A nanobody directed at this site on the Burkholderiaceae short-chain dehydrogenase/reductase SDR must cover a largely helical surface where leucine and alanine lie among glutamines and charged residues. The chemical problem is to shield the nonpolar groups from water while replacing the hydrogen bonds that their polar neighbours lose on burial.

The target sequence is: MSNLEGKVAVVTGGTGGIGKGVALQLAAAGATVVISGRSVAKADAVLAELRQSGATADFIAGDVRSKDDMTALAEETASRYGGIDIVVANAGGNDDEARSPQVRGPFVEIDLARVAAVVAENTSAKLLPVQAALPFMRPRGGGSVIFLTSEGGRVPTPGQTAVSTFAGGLIRASKVIARELARDRIRVNCVCVTVVRDSPSWEAVFGEASKVSEHHRKQYEKIVAGCPLGVAAPTDIGRVVAFLASDESAYLTGATLSPTGGLTIH

The starting nanobody is: QLQLVESGGGLVQAGGSMRLSCAASRNIDDDSVGWHRQAPGKQRELVAFIFKGKTYYADSVKGRFTISRDNTKNTVYLQMNSLKVEDTAVYYCAAFDREEGGMYWGQGTQVTVSS

Folding the sequences together gives this model.
Amino acid sequence: MSNLEGKVAVVTGGTGGIGKGVALQLAAAGATVVISGRSVAKADAVLAELRQSGATADFIAGDVRSKDDMTALAEETASRYGGIDIVVANAGGNDDEARSPQVRGPFVEIDLARVAAVVAENTSAKLLPVQAALPFMRPRGGGSVIFLTSEGGRVPTPGQTAVSTFAGGLIRASKVIARELARDRIRVNCVCVTVVRDSPSWEAVFGEASKVSEHHRKQYEKIVAGCPLGVAAPTDIGRVVAFLASDESAYLTGATLSPTGGLTIH
Amino acid sequence: QLQLVESGGGLVQAGGSMRLSCAASRNIDDDSVGWHRQAPGKQRELVAFIFKGKTYYADSVKGRFTISRDNTKNTVYLQMNSLKVEDTAVYYCAAFDREEGGMYWGQGTQVTVSS
Repeated sequence: MSNLEGKVAVVTGGTGGIGKGVALQLAAAGATVVISGRSVAKADAVLAELRQSGATADFIAGDVRSKDDMTALAEETASRYGGIDIVVANAGGNDDEARSPQVRGPFVEIDLARVAAVVAENTSAKLLPVQAALPFMRPRGGGSVIFLTSEGGRVPTPGQTAVSTFAGGLIRASKVIARELARDRIRVNCVCVTVVRDSPSWEAVFGEASKVSEHHRKQYEKIVAGCPLGVAAPTDIGRVVAFLASDESAYLTGATLSPTGGLTIH
Repeated sequence: QLQLVESGGGLVQAGGSMRLSCAASRNIDDDSVGWHRQAPGKQRELVAFIFKGKTYYADSVKGRFTISRDNTKNTVYLQMNSLKVEDTAVYYCAAFDREEGGMYWGQGTQVTVSS
């Protein structure tokens, strides 16, 4: 079990899905956990669980696409807890738009103006919280940044032109950032996920009011059937993130991990 | 894997008392175990928990509710006294498994406080 006692973590998109699972795992490891998101109501429920775990936990509302909001998130976290050690960049910029048939679908049918907008929004959403945190990470003498993104950035999946673009770009950018921040003893690693139970993507596909095409649903069913270790829970992803946040991974930077249960091999 | 079964809910008059029980499928000595509640149209909220002999109570129930555990029975109790209509909710037992880092939930038991 990873040890994060004395560490301060920020998790964007921490009010549900994978972000909640990550927050709970960081709390289990002893971190102070600050979650961010847009919904106060969802945040209260997650905070209740984090606090029952024995962790110090807090919520700071913010839009990951807003530089001012991410600056405020980082400043307030540091003010309350003395600095920032761990940043988990999990929130996407516009996940509902990314799933729309005009953005996810056959290349010949998608709307490239909307694709470009989604690419820009998801890129900003991942990068802004990290950049905003740096002034409060450097005084701590090091840290760990974890970008969460899609396995679609590593393997070609039909219909995923937009996802492949922003996830592939983020994987490459994470390695650039890792090289630059190594002088500050800040490690930067990327975690690429596929289907995860109880995530927004899972609910969009398998929920009662499915919002995706039959082709998209069948694609997910094949992925579920093709995972040798089964479909991940948010806690499975959270354990990988906690390892990357801890000193047990002190020699890992610029790495890209695909915890896909064996669906993909690299 | 960890299974939690709540019991003891039901109907009670305001000012009355009720005890909820949460039976666990394994030893829970090292886990944080607590009660959450969800009133109609509201978000689930933490009511109380017990972890390594330390207890927590939400301000709304402090002084009226007592959480305790019997480790020989792998059971946690919530004694609810001086019940108010606003205590009406589904009450869920929840355990935080420190080794797995996950939260496990029971199915819930209804508590209804009539005026």

All structures and binding outcomes here are predictions, with no affinity measurements behind them. Numbering runs sequentially along each chain and follows no antibody scheme, and residues belong to the nanobody unless assigned to the target. Each design is compared with the template, the best sequence up to that point, beginning with the starting nanobody.

## Design 1: F96R/M103H

F96R/M103H alters CDR3, where F96 rests on target A28 and S53, and M103 lies against target E49 and Q52. The pair is expected to hurt binding severely, and no reliable complex is predicted. Polar replacements probably cover these surfaces poorly, although the effects of the two mutations cannot be separated.

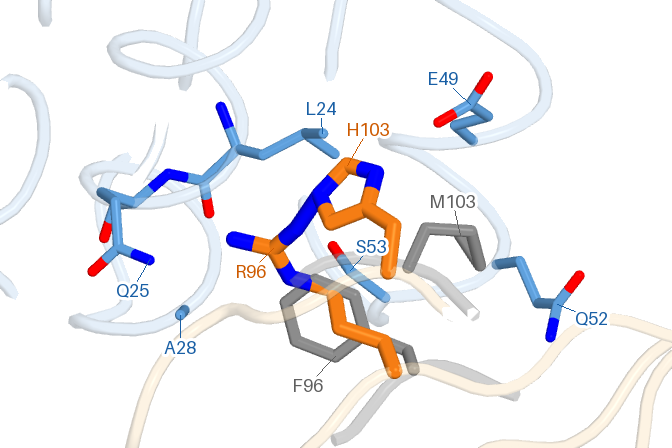
F96R/M103H is overlaid on the template pose near target A28, E49, Q52 and S53, with old side chains gray, new ones orange and target residues blue. Only one of the repeated predictions is pictured each time, with dashes for its possible hydrogen bonds; a bond that most other predictions lack is treated as absent in the text.

## Design 2: R98F/G101I

R98F/G101I replaces a CDR3 arginine that grazes target M1 and A28 and a glycine that skims target L24, Q25, A28 and T235. This combination is expected to help, and it becomes the template.

F98 now sits against target A28 and S53, and I101 against target L24 and Q25. Elsewhere, F49 reaches target G54, while the E100 backbone loses its hydrogen bond to target Q25 and W105 leaves target E49. The likely benefit, credited to the pair, is fuller nonpolar coverage of the helix.

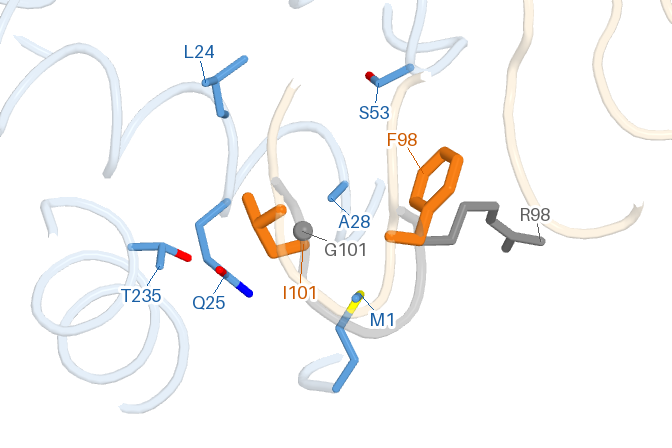
R98F/G101I is shown with target L24, Q25, A28 and S53.

## Design 3: S32I/I101E

S32I/I101E changes both CDR1 and CDR3. S32 nestles against target Q52, hydrogen bonding to it through its own backbone and to the Q52 backbone through its hydroxyl, while I101 covers target L24 and Q25. The mutations are expected to hurt greatly, leaving no dependable binding mode. Loss of the hydroxyl and placement of a carboxylate beside a leucine are both plausible causes.

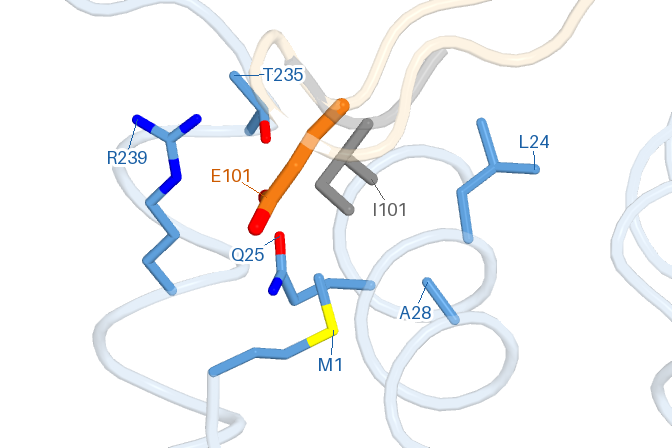
I101E is laid onto the template pose beside target L24, Q25 and A28.

## Design 4: S32G/I101R

S32G/I101R again replaces the serine bonded to target Q52 and the isoleucine on target L24 and Q25. It too is expected to hurt badly, and the nanobody cannot be placed with confidence. Glycine lacks the hydroxyl and may loosen CDR1. Position 101 may also disfavor charge of either sign, but each charged variant is confounded by a mutation at S32.

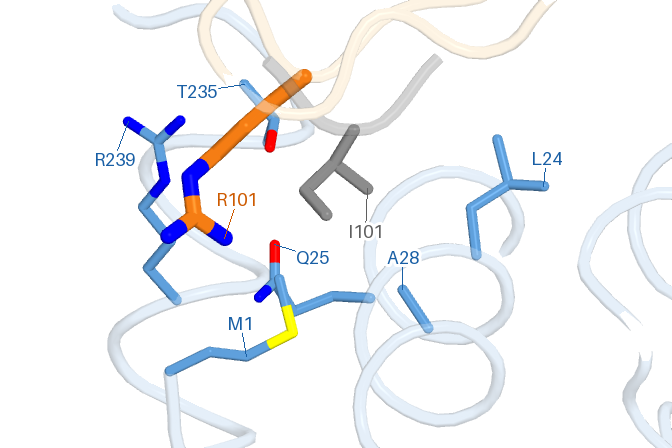
I101R is superimposed on the template pose near target L24, Q25 and R239.

## Design 5: S32T

S32T alone adds a methyl group to the serine at target Q52 while keeping a hydroxyl. The change is expected to hurt sharply, with no credible complex emerging. A hydroxyl is therefore insufficient here. Branching at the β carbon probably crowds the glutamine or turns the hydroxyl away from its partner.

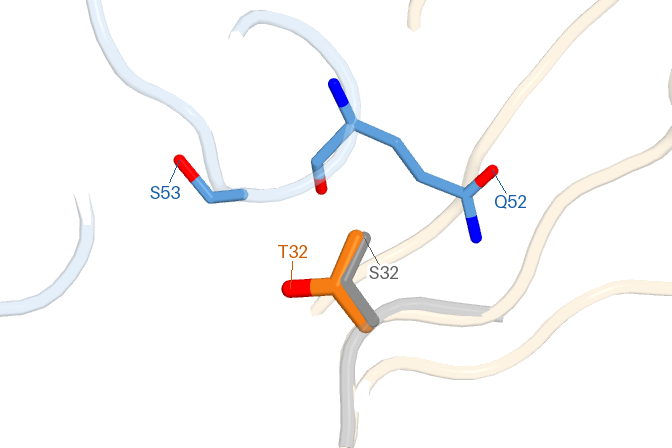
S32T is placed on the template pose next to target Q52 and S53.

## Design 6: G34Y/E99W

G34Y/E99W introduces aromatic rings at G34, a CDR1 residue in marginal contact with target Q52, and at E99, whose backbone hydrogen bonds to target R239. Together they are expected to hurt a great deal, and the binding geometry becomes uncertain. The glycine may leave necessary room for target Q52, though tryptophan could also disturb CDR3.

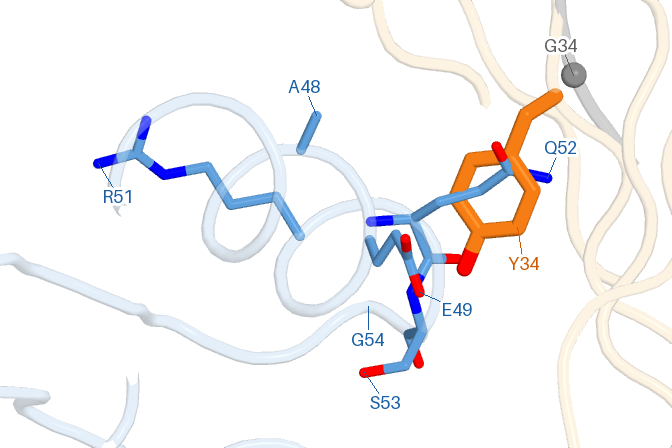
G34Y is overlaid on the template pose among target A48, E49, R51 and Q52.

## Design 7: F49L

F49L substitutes the CDR2 phenylalanine that spans target R51, Q52 and G54. On its own, this mutation is expected to hurt severely, and no trustworthy contacts can be assigned. Because leucine is also hydrophobic, the result suggests that the reach and flat face of the ring matter where the target helix ends.

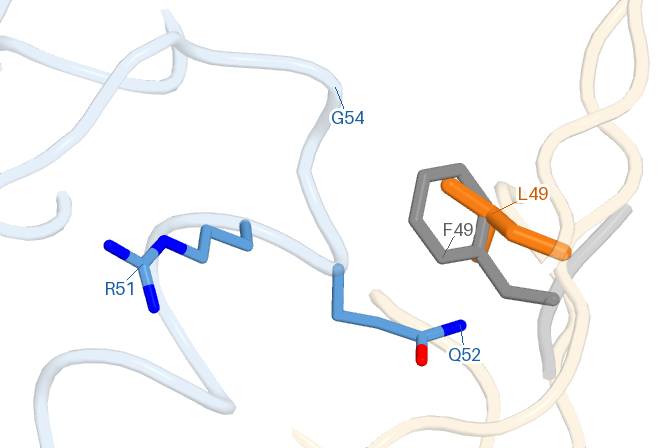
F49L is shown beside target R51, Q52 and G54.

## Design 8: S32V

S32V exchanges the serine that hydrogen bonds to target Q52 for a small aliphatic residue. Valine is expected to hurt greatly and yields no settled pose. It combines the branching of threonine with loss of the hydroxyl, so the result agrees with a position that needs both a close fit and a polar group.

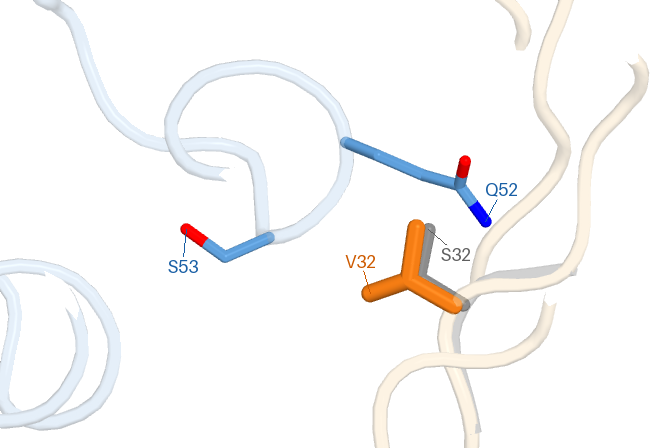
S32V is laid onto the template pose by target Q52 and S53.

## Design 9: F51I/E100D

F51I/E100D changes F51 in CDR2, which only brushes target S53, and E100 in CDR3, which lies loosely near target T235 and R239. The pair is expected to help, and both mutations enter the template.

I51 and D100 keep the same faint contacts, and M103 no longer rests on target Q52. These contacts do not explain the gain, and neither mutation can be credited alone.

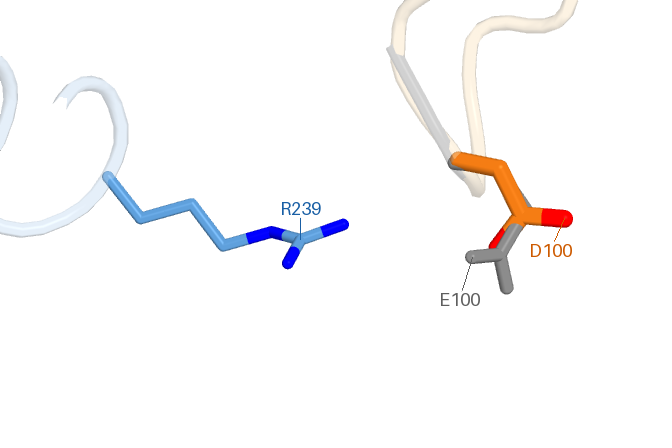
E100D is shown with target R239.

## Design 10: F96N/F98Y

F96N/F98Y alters the two CDR3 rings on target A28 and S53, of which F96 also touches target L24 in this template. The substitutions are expected to hurt heavily, and the modelled interface is unreliable. Asparagine gives up most of a ring's nonpolar surface, while tyrosine adds a hydroxyl that may be costly to bury. Either could account for the loss.

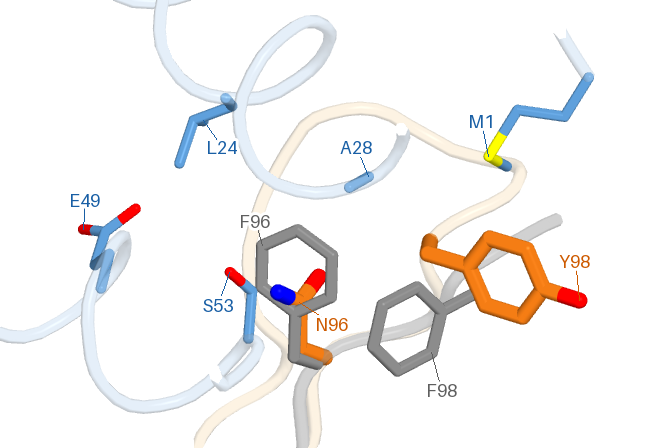
F96N/F98Y is superimposed on the template pose near target L24, A28 and S53.

## Design 11: G102R

G102R places a long cationic side chain at a CDR3 position with no persistent target contact. Arginine is expected to help and is carried forward in the template.

R102 likewise finds no lasting partner, although M103 regains its contact with target Q52 and framework Q43 leaves target A41. No direct interaction explains the improvement. Replacing a flexible glycine may steady the loop, but this is conjecture.

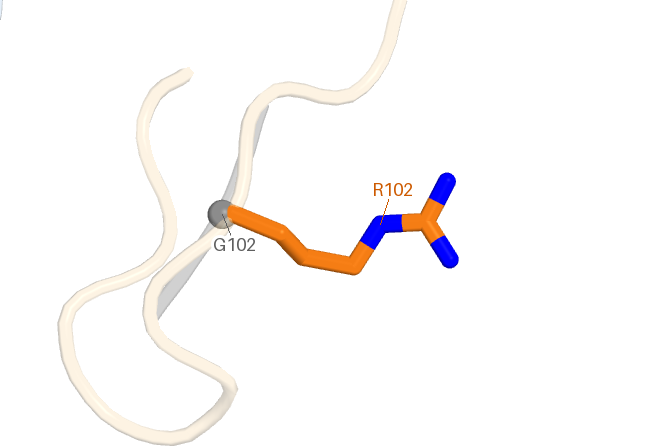
G102R is shown with no target residue close enough to be drawn.

## Design 12: S32N/E99D

S32N/E99D enlarges the serine at target Q52 and shortens the glutamate whose backbone bonds to target R239. This design is expected to hurt binding severely, with no convincing placement on the target. Aspartate could in principle keep a backbone bond, so suspicion falls on asparagine at the sensitive position 32, although E99D is not tested separately.

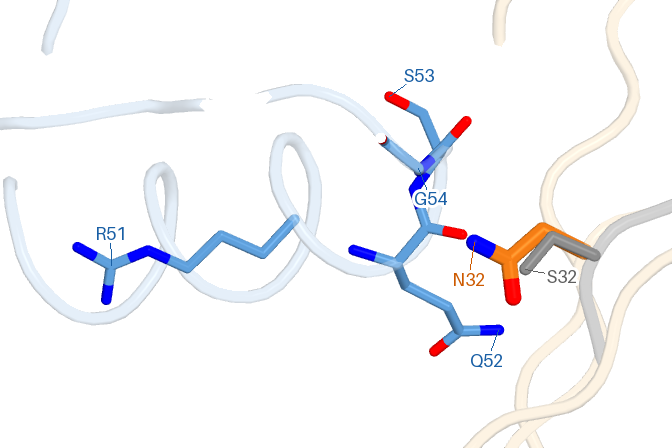
S32N is overlaid on the template pose beside target R51, Q52, S53 and G54.

## Design 13: F98L/I101F

F98L/I101F removes the ring that covers target A28 and S53 and installs one in place of the isoleucine on target L24 and Q25. The exchange is expected to hurt greatly, and its contacts cannot be predicted reliably. Both positions remain hydrophobic, which points to shape: leucine may underfill one site, or phenylalanine may crowd the other.

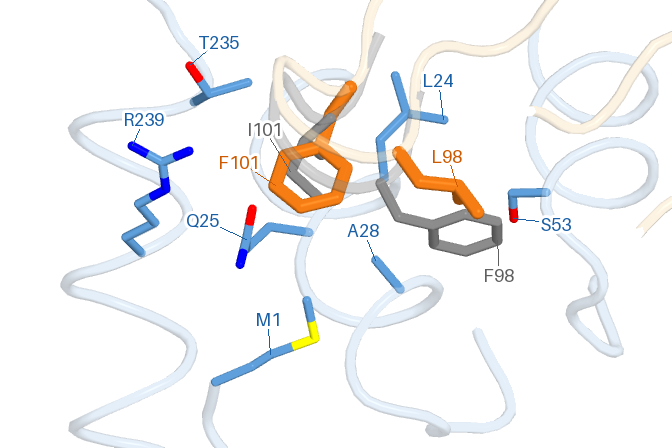
F98L/I101F is shown with target L24, Q25, A28 and S53.

## Design 14: A94I

A94I enlarges the alanine at the base of CDR3, whose backbone hydrogen bonds to target Q52. The single mutation is expected to hurt badly, giving no well-defined complex. Isoleucine has the same backbone groups, so its branched side chain probably interferes with the close approach that the bond requires.

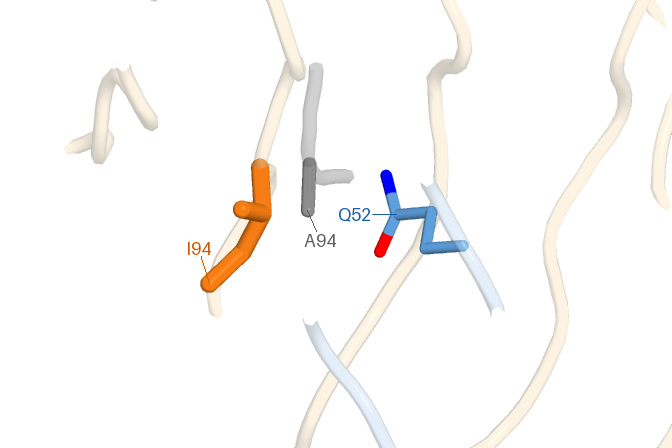
A94I is shown next to target Q52.

## Design 15: I51S/M103G

I51S/M103G trims I51, which scarcely reaches target S53, and deletes the side chain lying along target E49 and Q52. These mutations are expected to hurt considerably, to the point that no pose is dependable. Losing the methionine's packing seems the likelier cause, though a contribution from serine in CDR2 cannot be excluded.

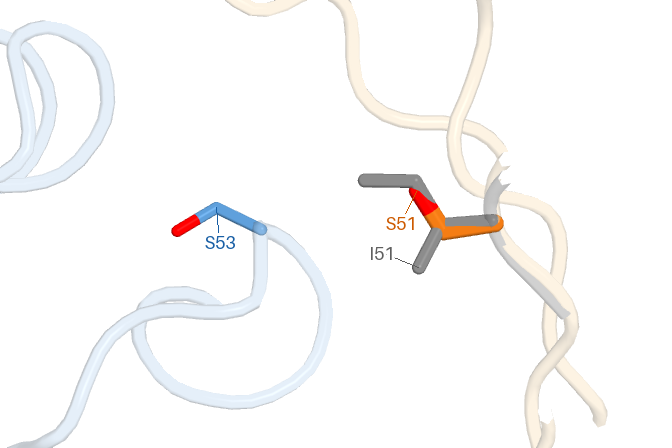
I51S is placed on the template pose near target S53.

## Design 16: F96I/F98I

F96I/F98I converts both rings over target A28 and S53 to isoleucine, including the one that reaches target L24. The double substitution is expected to hurt severely and leaves the nanobody's position unresolved. Hydrophobicity alone again appears insufficient. At least one of these positions probably needs a broad ring to lie over the small target alanine.

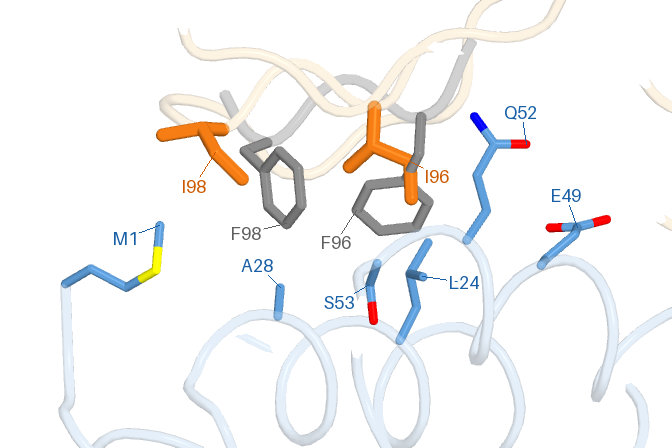
F96I/F98I is shown beside target L24, A28 and S53.

## Design 17: I101V

I101V removes one carbon from the side chain on target L24 and Q25. It is expected to leave binding essentially unchanged, so the template keeps isoleucine. V101 touches the same target residues, and Q43 recovers its contact with target A41. The smaller branched side chain apparently covers this patch about as well.

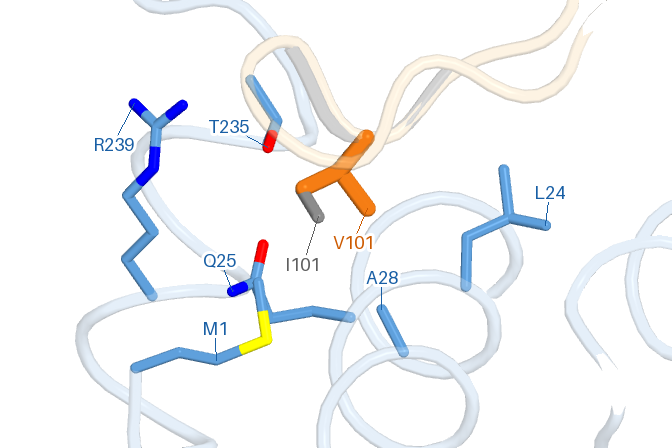
I101V is shown with target L24, Q25 and A28.

## What the target asks of a binder

Design 11 ranks highest overall. It carries F51I/R98F/E100D/G101I/G102R, has a confidently modelled interface, and is predicted to bind far better than the starting nanobody.

Its sequence is: QLQLVESGGGLVQAGGSMRLSCAASRNIDDDSVGWHRQAPGKQRELVAFIIKGKTYYADSVKGRFTISRDNTKNTVYLQMNSLKVEDTAVYYCAAFDFEDIRMYWGQGTQVTVSS

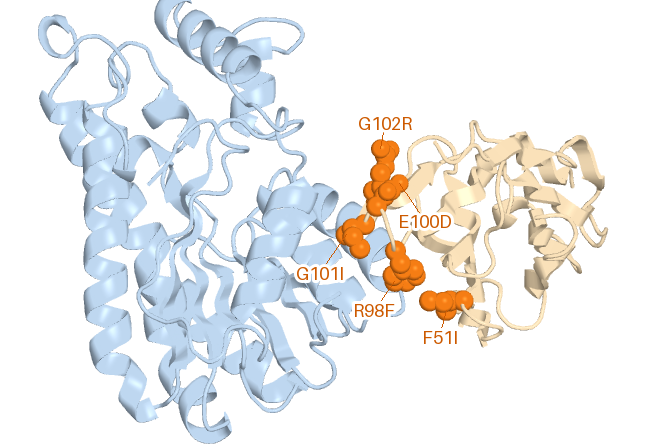
The whole final complex is shown with the target pale blue, the nanobody pale orange and the side chains that differ from the start as orange spheres.

The predictions favor a binder that closely surrounds target Q52. S32, framework H36 and the A94 backbone hydrogen bond to it, while L46, F49 and M103 pack around it. Single mutations support serine at 32, a small side chain at 94 and an aromatic ring at 49. Glycine at 34 and methionine at 103 are supported only by paired mutations, and H36 and L46 only by their contacts.

Over target L24, Q25, A28 and S53, the predictions favor nonpolar side chains of matching shape: phenylalanines at 96 and 98, on the evidence of paired mutations, and isoleucine or valine at 101. At the edge, the E99 backbone bonds to target R239, while I51, D100 and R102 belong to the preferred sequence for reasons the contacts leave open.

The changes to avoid are added bulk or branching at 32 and 94, loss of the contacting aromatic rings and, less certainly, charge on the nonpolar patch. Even substitutions as conservative as S32T and F49L are expected to hurt greatly, which suggests that fit matters at this site as much as chemical class.